# Shaping a minibinder against a RelE/ParE family toxin

The target is a RelE/ParE family toxin from a type II toxin-antitoxin system of the Bacillaceae. The binder is a 65-residue minibinder with three helices.

Target sequence: MEIKSNNDYEVIWIDRARIKLAEMSKFNIDPNLVFRRSLSLLSKDPKKVAYDLVNTDNDVGYEFNGYYWILINNVIVIYEVLDNENKVLVDASFFANTAWAHYVFWHIEPEDWDDIKF

Starting binder sequence: MSAKEYYDAIYQALFAAAKNKIPTEDLKKRFASALKRYKKGKISKEELIRELKEILEELKRRLSQ

The site on the target includes strand residues such as Tyr51, Trp69, Leu71 and Ile76, a loop bearing Ala96 and Asn97, and the helices and loops from Ala101 to Phe118. This last stretch mixes aromatic and aliphatic side chains with several acidic ones.

Each round mutates the best design so far, called the baseline. All structures and all effects on binding are computed, not measured. The first baseline is the starting design, which cannot be placed reliably on the target.

## Round 1: Lys21→Gln + Lys28→Arg

The Lys21→Gln + Lys28→Arg variant is predicted to bind the target worse and is dropped. One mutation removes a positive charge from a binder loop, and the other gives helix 2 a broader charged group. Neither design has a dependable binding mode, so contacts cannot explain the difference.

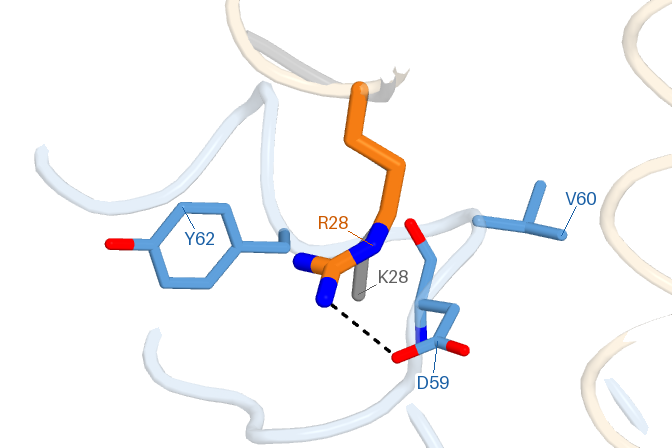
Lys28→Arg near target Asp59, Val60 and Tyr62, with the old binder laid onto the new pose, the old side chain gray, the new one orange and target residues blue. The close-ups each come from a single predicted structure, whose polar contacts are dashed; the discussion ignores those that don't recur across predictions.

## Round 2: Tyr11→Asn

Computed against the baseline, Tyr11→Asn is positive for binding and is carried forward. The binder now takes a well-defined position, in which Asn11 on helix 1 hydrogen-bonds to target Trp106. A short amide may let the helix approach where a bulky ring could not, while its directional bond helps set the orientation.

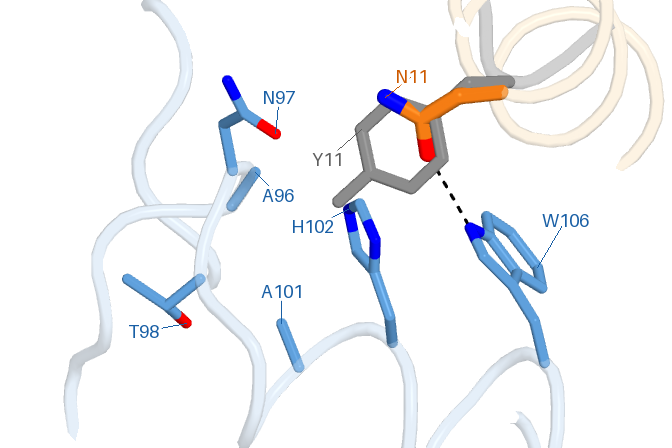
Tyr11→Asn beside target Ala96, Asn97, His102 and Trp106.

## Round 3: Tyr7→Met + Ala18→Met

The binder bearing Tyr7→Met + Ala18→Met is predicted to engage the target far more tightly than the baseline does, and both helix 1 mutations are kept. Binder Tyr7 hydrogen-bonds to target His102 and Trp113 and rests against both, as well as Ile108 and Ile116. Met7 retains only the packing with Trp113 and Ile116. Binder Ala18 touches target Tyr51 and Trp69, whereas Met18 spans Trp69 and Trp106.

Between these positions, binder Asp8 gains a hydrogen bond to target Asn97, Asn11 gains one to the backbone of target Ala96, and Phe15 reaches target Phe105. Binder Lys4 loses contact with target Lys117. The flexible methionines may let the whole helix seat better, outweighing the lost bonds, though neither can be credited alone.

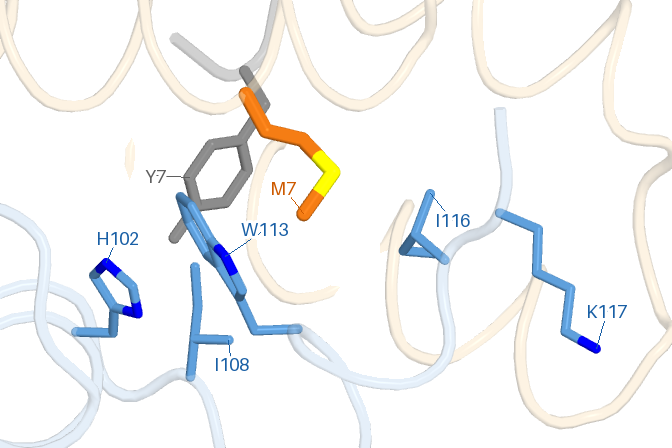
Tyr7→Met among target His102, Ile108, Trp113 and Ile116.

## Round 4: Leu14→Val + Leu35→Gln

Predicted binding under Leu14→Val + Leu35→Gln is impaired, and the baseline stands. Binder Val14 still meets target Trp106, as leucine does. On helix 2, Leu35 lies against target Ile108 and Ile116, but Gln35 keeps only Ile116. The binder shifts, making some new contacts while losing those of its Met7 with target Trp113, Asn11 with Trp106 and Phe15 with Ile76. A polar amide probably suits the isoleucines poorly, although the shorter valine may contribute.

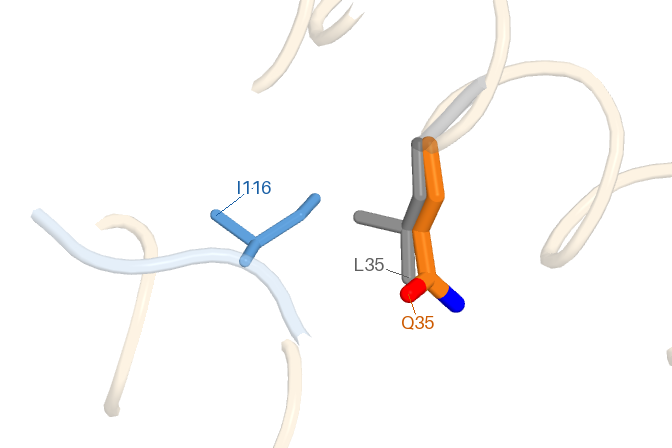
Leu35→Gln beside target Ile116, with the old binder laid onto the new pose.

## Round 5: Phe15→Tyr + Met18→Ala

Of the baseline and the Phe15→Tyr + Met18→Ala variant, the better predicted binder is by far the baseline. Its Phe15 sits among target Trp69, Leu71, Ile76, Ala96, Phe105 and Trp106, and its Met18 covers the same tryptophans. The variant has no reliable placement. Adding a hydroxyl to this hydrophobic pocket and removing packing beside it could each be costly.

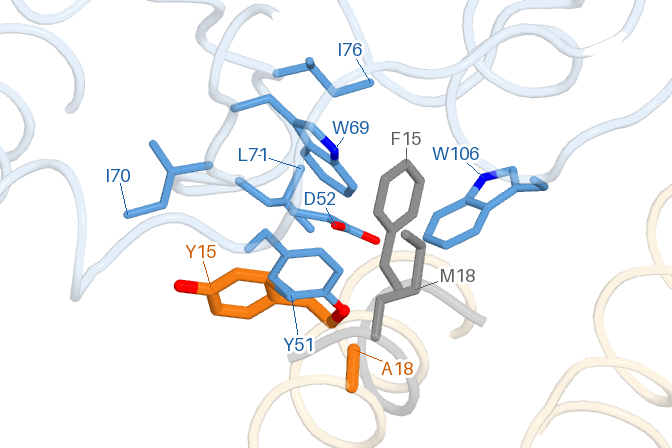
Phe15→Tyr + Met18→Ala with target Tyr51, Trp69, Leu71, Ile76 and Trp106.

## Round 6: Phe15→Met + Lys45→Arg

The Phe15→Met + Lys45→Arg variant is expected to bind much less strongly and is discarded. Its position on the target is uncertain. Methionine is hydrophobic but lacks the flat ring that may be needed to fill the Phe15 pocket. Binder Lys45, on helix 3, hydrogen-bonds to the backbone of target Lys117 and leans on Phe118, so its replacement could also matter.

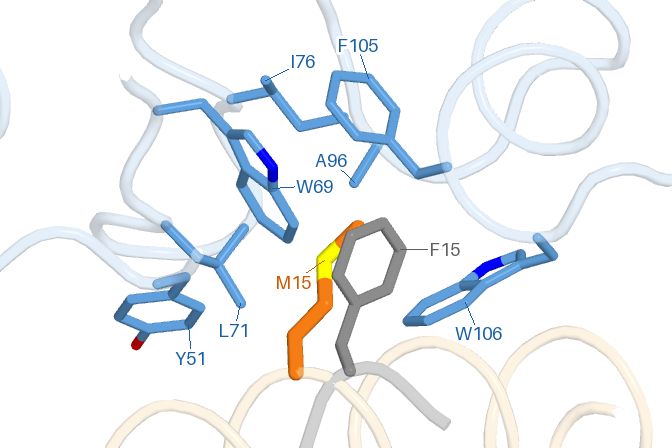
Phe15→Met among target Trp69, Leu71, Ile76, Phe105 and Trp106.

## Round 7: Met18→Gly + Lys45→Trp

The Met18→Gly + Lys45→Trp variant is dropped, with far worse predicted binding. No clear binding mode remains. Glycine removes the side chain spanning target Trp69 and Trp106, and tryptophan replaces the flexible amine that reaches the backbone of target Lys117. Either loss could be responsible.

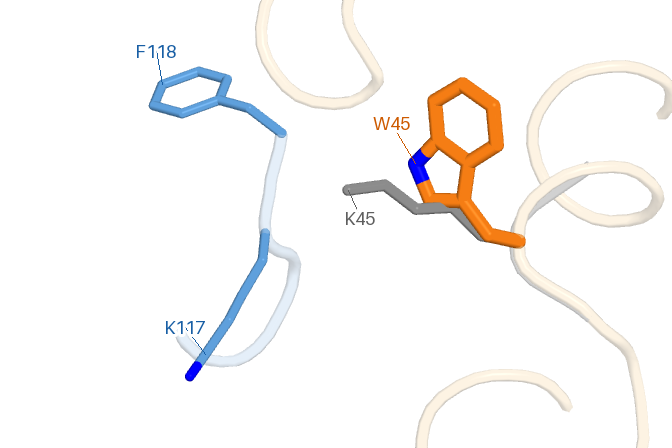
Lys45→Trp near target Lys117 and Phe118, with the variant laid onto the baseline pose.

## Round 8: Phe15→Tyr

Computed on its own against the baseline, Phe15→Tyr is strongly negative for binding and is not kept. Tyr15 retains target Trp69 and Leu71 but leaves Ile76, Ala96, Phe105 and Trp106. It instead meets target Tyr51 and Ile70 and hydrogen-bonds to the Leu71 backbone.

The binder moves too. Despite some new contacts, its Asn11 loses the bond to target Ala96, Met7 parts from target Ile116 and Met18 from target Trp69. A buried hydroxyl needs a polar partner, and the likely reading is that tyrosine finds one only by disturbing the wider interface.

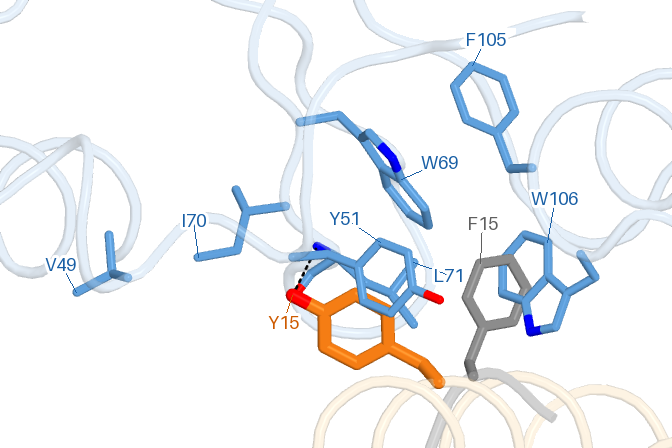
Phe15→Tyr with target Tyr51, Trp69, Ile70, Leu71 and Trp106.

## Round 9: Lys28→Tyr

The binder bearing Lys28→Tyr is modelled as engaging the target far less tightly than the baseline, which stays. Binder Lys28 lies against target Trp106, while the variant cannot be placed with confidence. Lysine can offer an aromatic ring both a slender hydrocarbon chain and a positive charge, a combination that rigid, neutral tyrosine probably cannot replace.

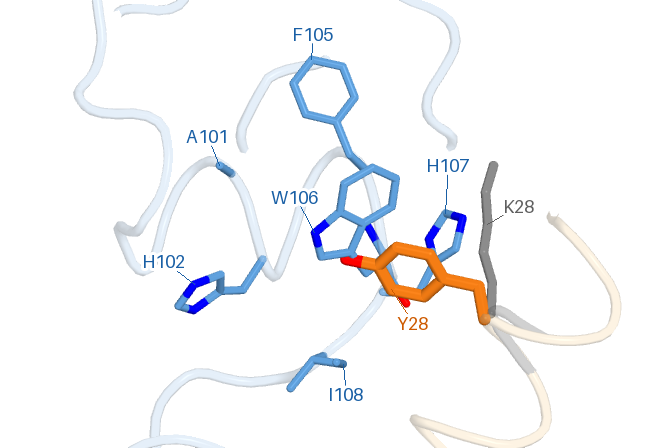
Lys28→Tyr near target Phe105, Trp106 and His107, with the variant laid onto the baseline pose.

## Round 10: Lys28→Arg + Lys36→Met

Predicted binding under Lys28→Arg + Lys36→Met is severely impaired, and the pair is rejected. The variant has no settled orientation. Binder Lys36, on helix 2, forms salt bridges with target Glu109 and Asp112, which methionine cannot make. Arg28 preserves the charge next to target Trp106 but changes its shape. The lost bridges are a plausible cause, though arginine may share the blame.

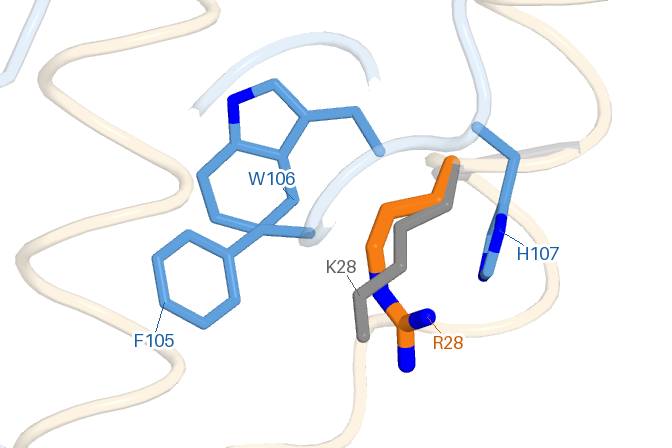
Lys28→Arg near target Phe105, Trp106 and His107, with the variant laid onto the baseline pose.

## Round 11: Lys4→Arg + Lys19→Gly

Of the baseline and the Lys4→Arg + Lys19→Gly variant, the better predicted binder is the variant, which becomes the new baseline. Early in helix 1, Lys4 rests on target Phe118, whereas Arg4 hydrogen-bonds to the backbone of target Ile116. At the far end, Lys19 packs against target Tyr51, which Gly19 only grazes. The gain may come from the new bond, from extra room beside Tyr51, or from both.

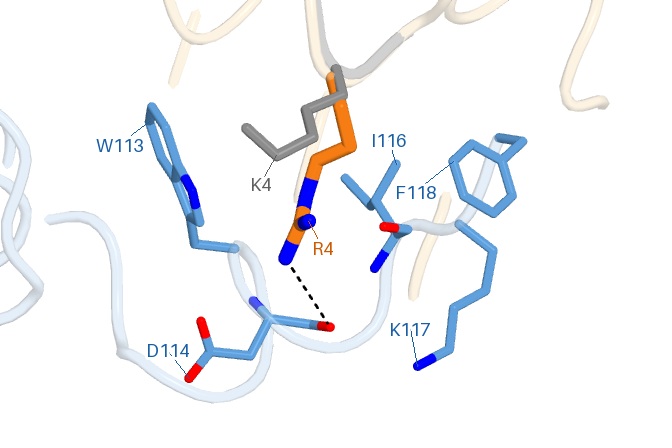
Lys4→Arg beside target Trp113, Ile116, Lys117 and Phe118.

## Round 12: Asp8→Met + Leu14→Val

The Asp8→Met + Leu14→Val variant is expected to bind far less strongly and is set aside. Binder Asp8 hydrogen-bonds to target Asn97, which Met8 scarcely reaches, while Val14 keeps leucine's contact with target Trp106. Binder Asn11 loses its bonds to target Ala96 and Trp106, and Met7 trades target Ile116 for Phe118. Removing the aspartate may unravel a polar network, but the valine is not cleared of a role.

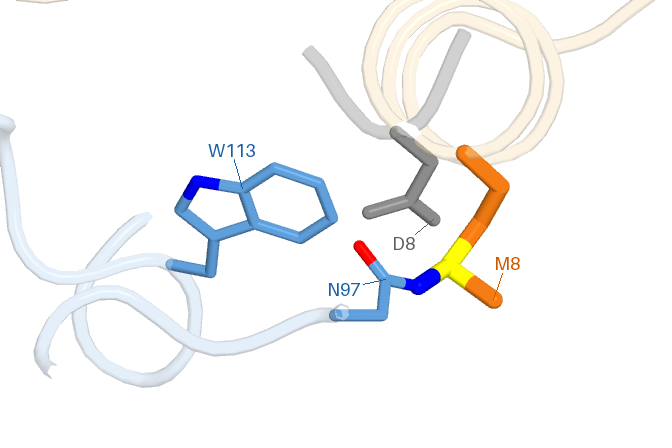
Asp8→Met with target Asn97 and Trp113.

## Round 13: Met18→Ser + Tyr38→Phe

The Met18→Ser + Tyr38→Phe variant binds far worse in the prediction and is dropped. It yields no trustworthy complex. Small, polar serine is probably a poor substitute for methionine against target Trp69 and Trp106. Binder Tyr38, on helix 2, touches target Ile116, which phenylalanine could in principle also do, but the two effects are not separated.

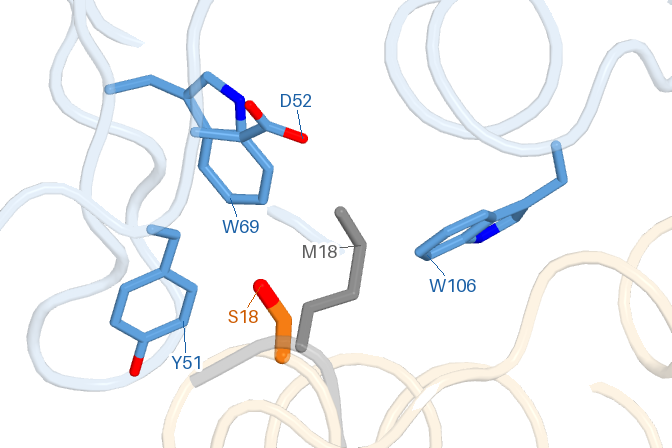
Met18→Ser near target Tyr51, Trp69 and Trp106, with the variant laid onto the baseline pose.

## Round 14: Leu14→Gln + Phe15→Tyr

The computed effect of Leu14→Gln + Phe15→Tyr on binding is strongly negative, leaving the baseline in place. The binding mode becomes undefined. Glutamine puts a polar group where binder Leu14 meets target Trp106. Since tyrosine in the Phe15 pocket is already damaging alone in round 8, the result says little about glutamine itself.

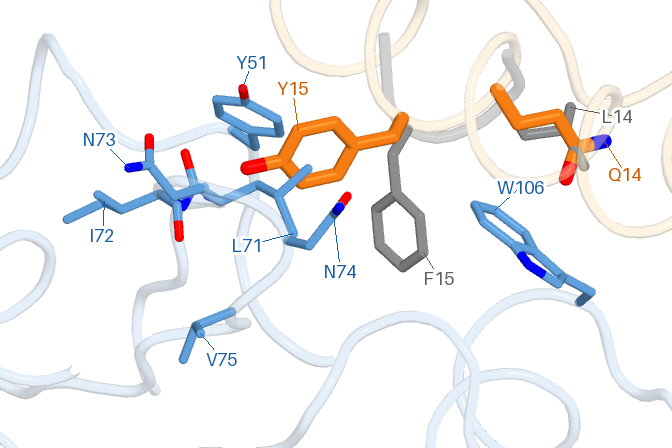
Leu14→Gln + Phe15→Tyr near target Tyr51, Leu71 and Trp106, with the variant laid onto the baseline pose.

## Round 15: Asn11→Lys + Phe15→Tyr

The binder bearing Asn11→Lys + Phe15→Tyr is predicted to hold the target far less tightly than the baseline and is discarded. Its placement is unreliable. A long, charged lysine is unlikely to reproduce the bonds from Asn11 to target Ala96 and Trp106, though the tyrosine could account for the decline by itself.

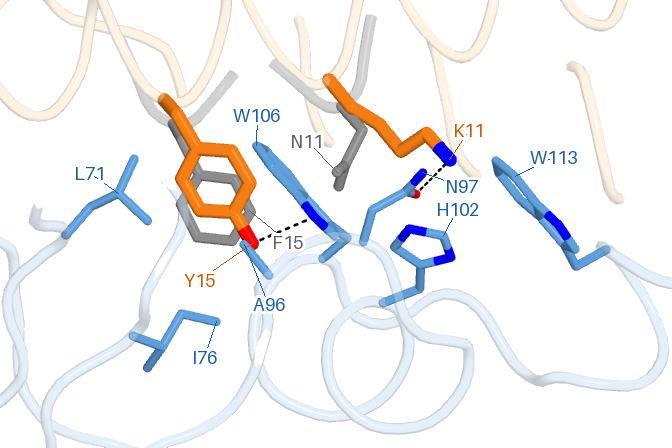
Asn11→Lys + Phe15→Tyr with target Leu71, Ile76, Ala96, Asn97 and Trp106.

## Round 16: Gly19→Val

Predicted binding under Gly19→Val is greatly impaired, so glycine stays. Where Gly19 merely brushes target Tyr51, Val19 presses against Tyr51 and Leu71, and binder Lys21 loses its hydrogen bond to the backbone of target Ala50. Added contact is not always useful. Valine branches close to the backbone and may wedge the chains apart in a way that glycine and the earlier, flexible lysine do not.

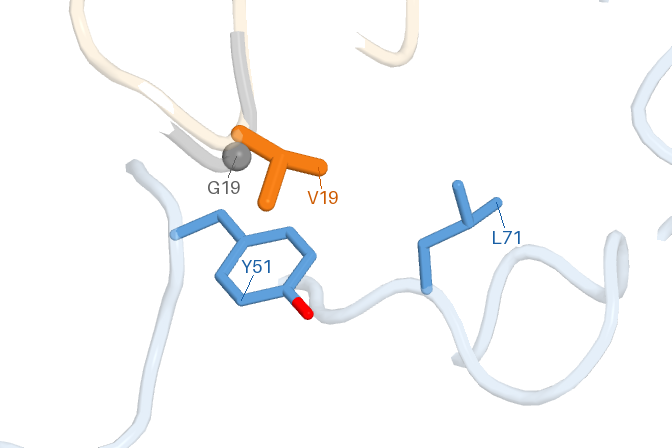
Gly19→Val beside target Tyr51 and Leu71.

## The final design

The best design is the round 11 variant, predicted to bind far better than the start. It carries Lys4→Arg + Tyr7→Met + Tyr11→Asn + Ala18→Met + Lys19→Gly.

Final binder sequence: MSAREYMDAINQALFAAMGNKIPTEDLKKRFASALKRYKKGKISKEELIRELKEILEELKRRLSQ

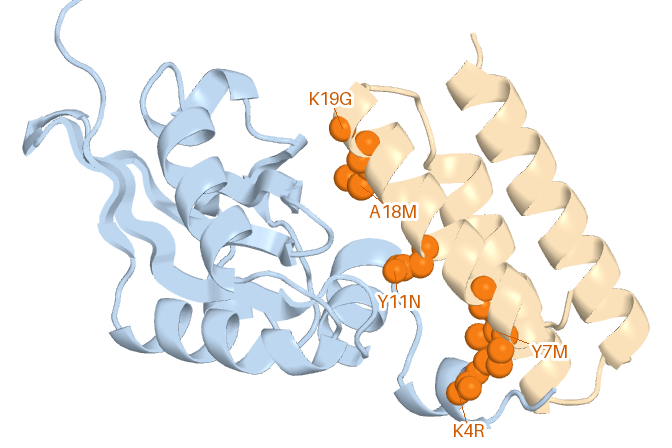
The whole final complex, with the target pale blue, the binder pale orange and the side chains that differ from the start as orange spheres.

## What this target wants from a binder

The predictions favor a hydrophobic face on helix 1, centred on Phe15 in the pocket lined by target Trp69, Leu71, Ile76, Ala96, Phe105 and Trp106. Binder Leu14, Met18 and Lys28 also gather around target Trp106. A second patch, target Ile108, Trp113 and Ile116, is covered by binder Met7, Phe31, Leu35, Tyr38 and Leu48.

Short polar side chains are favored between these patches, with binder Asn11 bonding to target Ala96 and Trp106, and Asp8 to target Asn97. At the edges, binder Arg4, Lys21 and Lys45 bond to the target backbone, while Lys36 and Lys39 pair with the acidic stretch of target Glu109, Asp112 and Asp115.

Single mutations argue most clearly against tyrosine at binder positions 11, 15 and 28, and against valine at 19, where glycine leaves room. Paired mutations suggest, less firmly, avoiding small residues at 18, shorter or polar ones at 14, a polar one at 35, and the loss of Asp8, Lys36 or Lys45.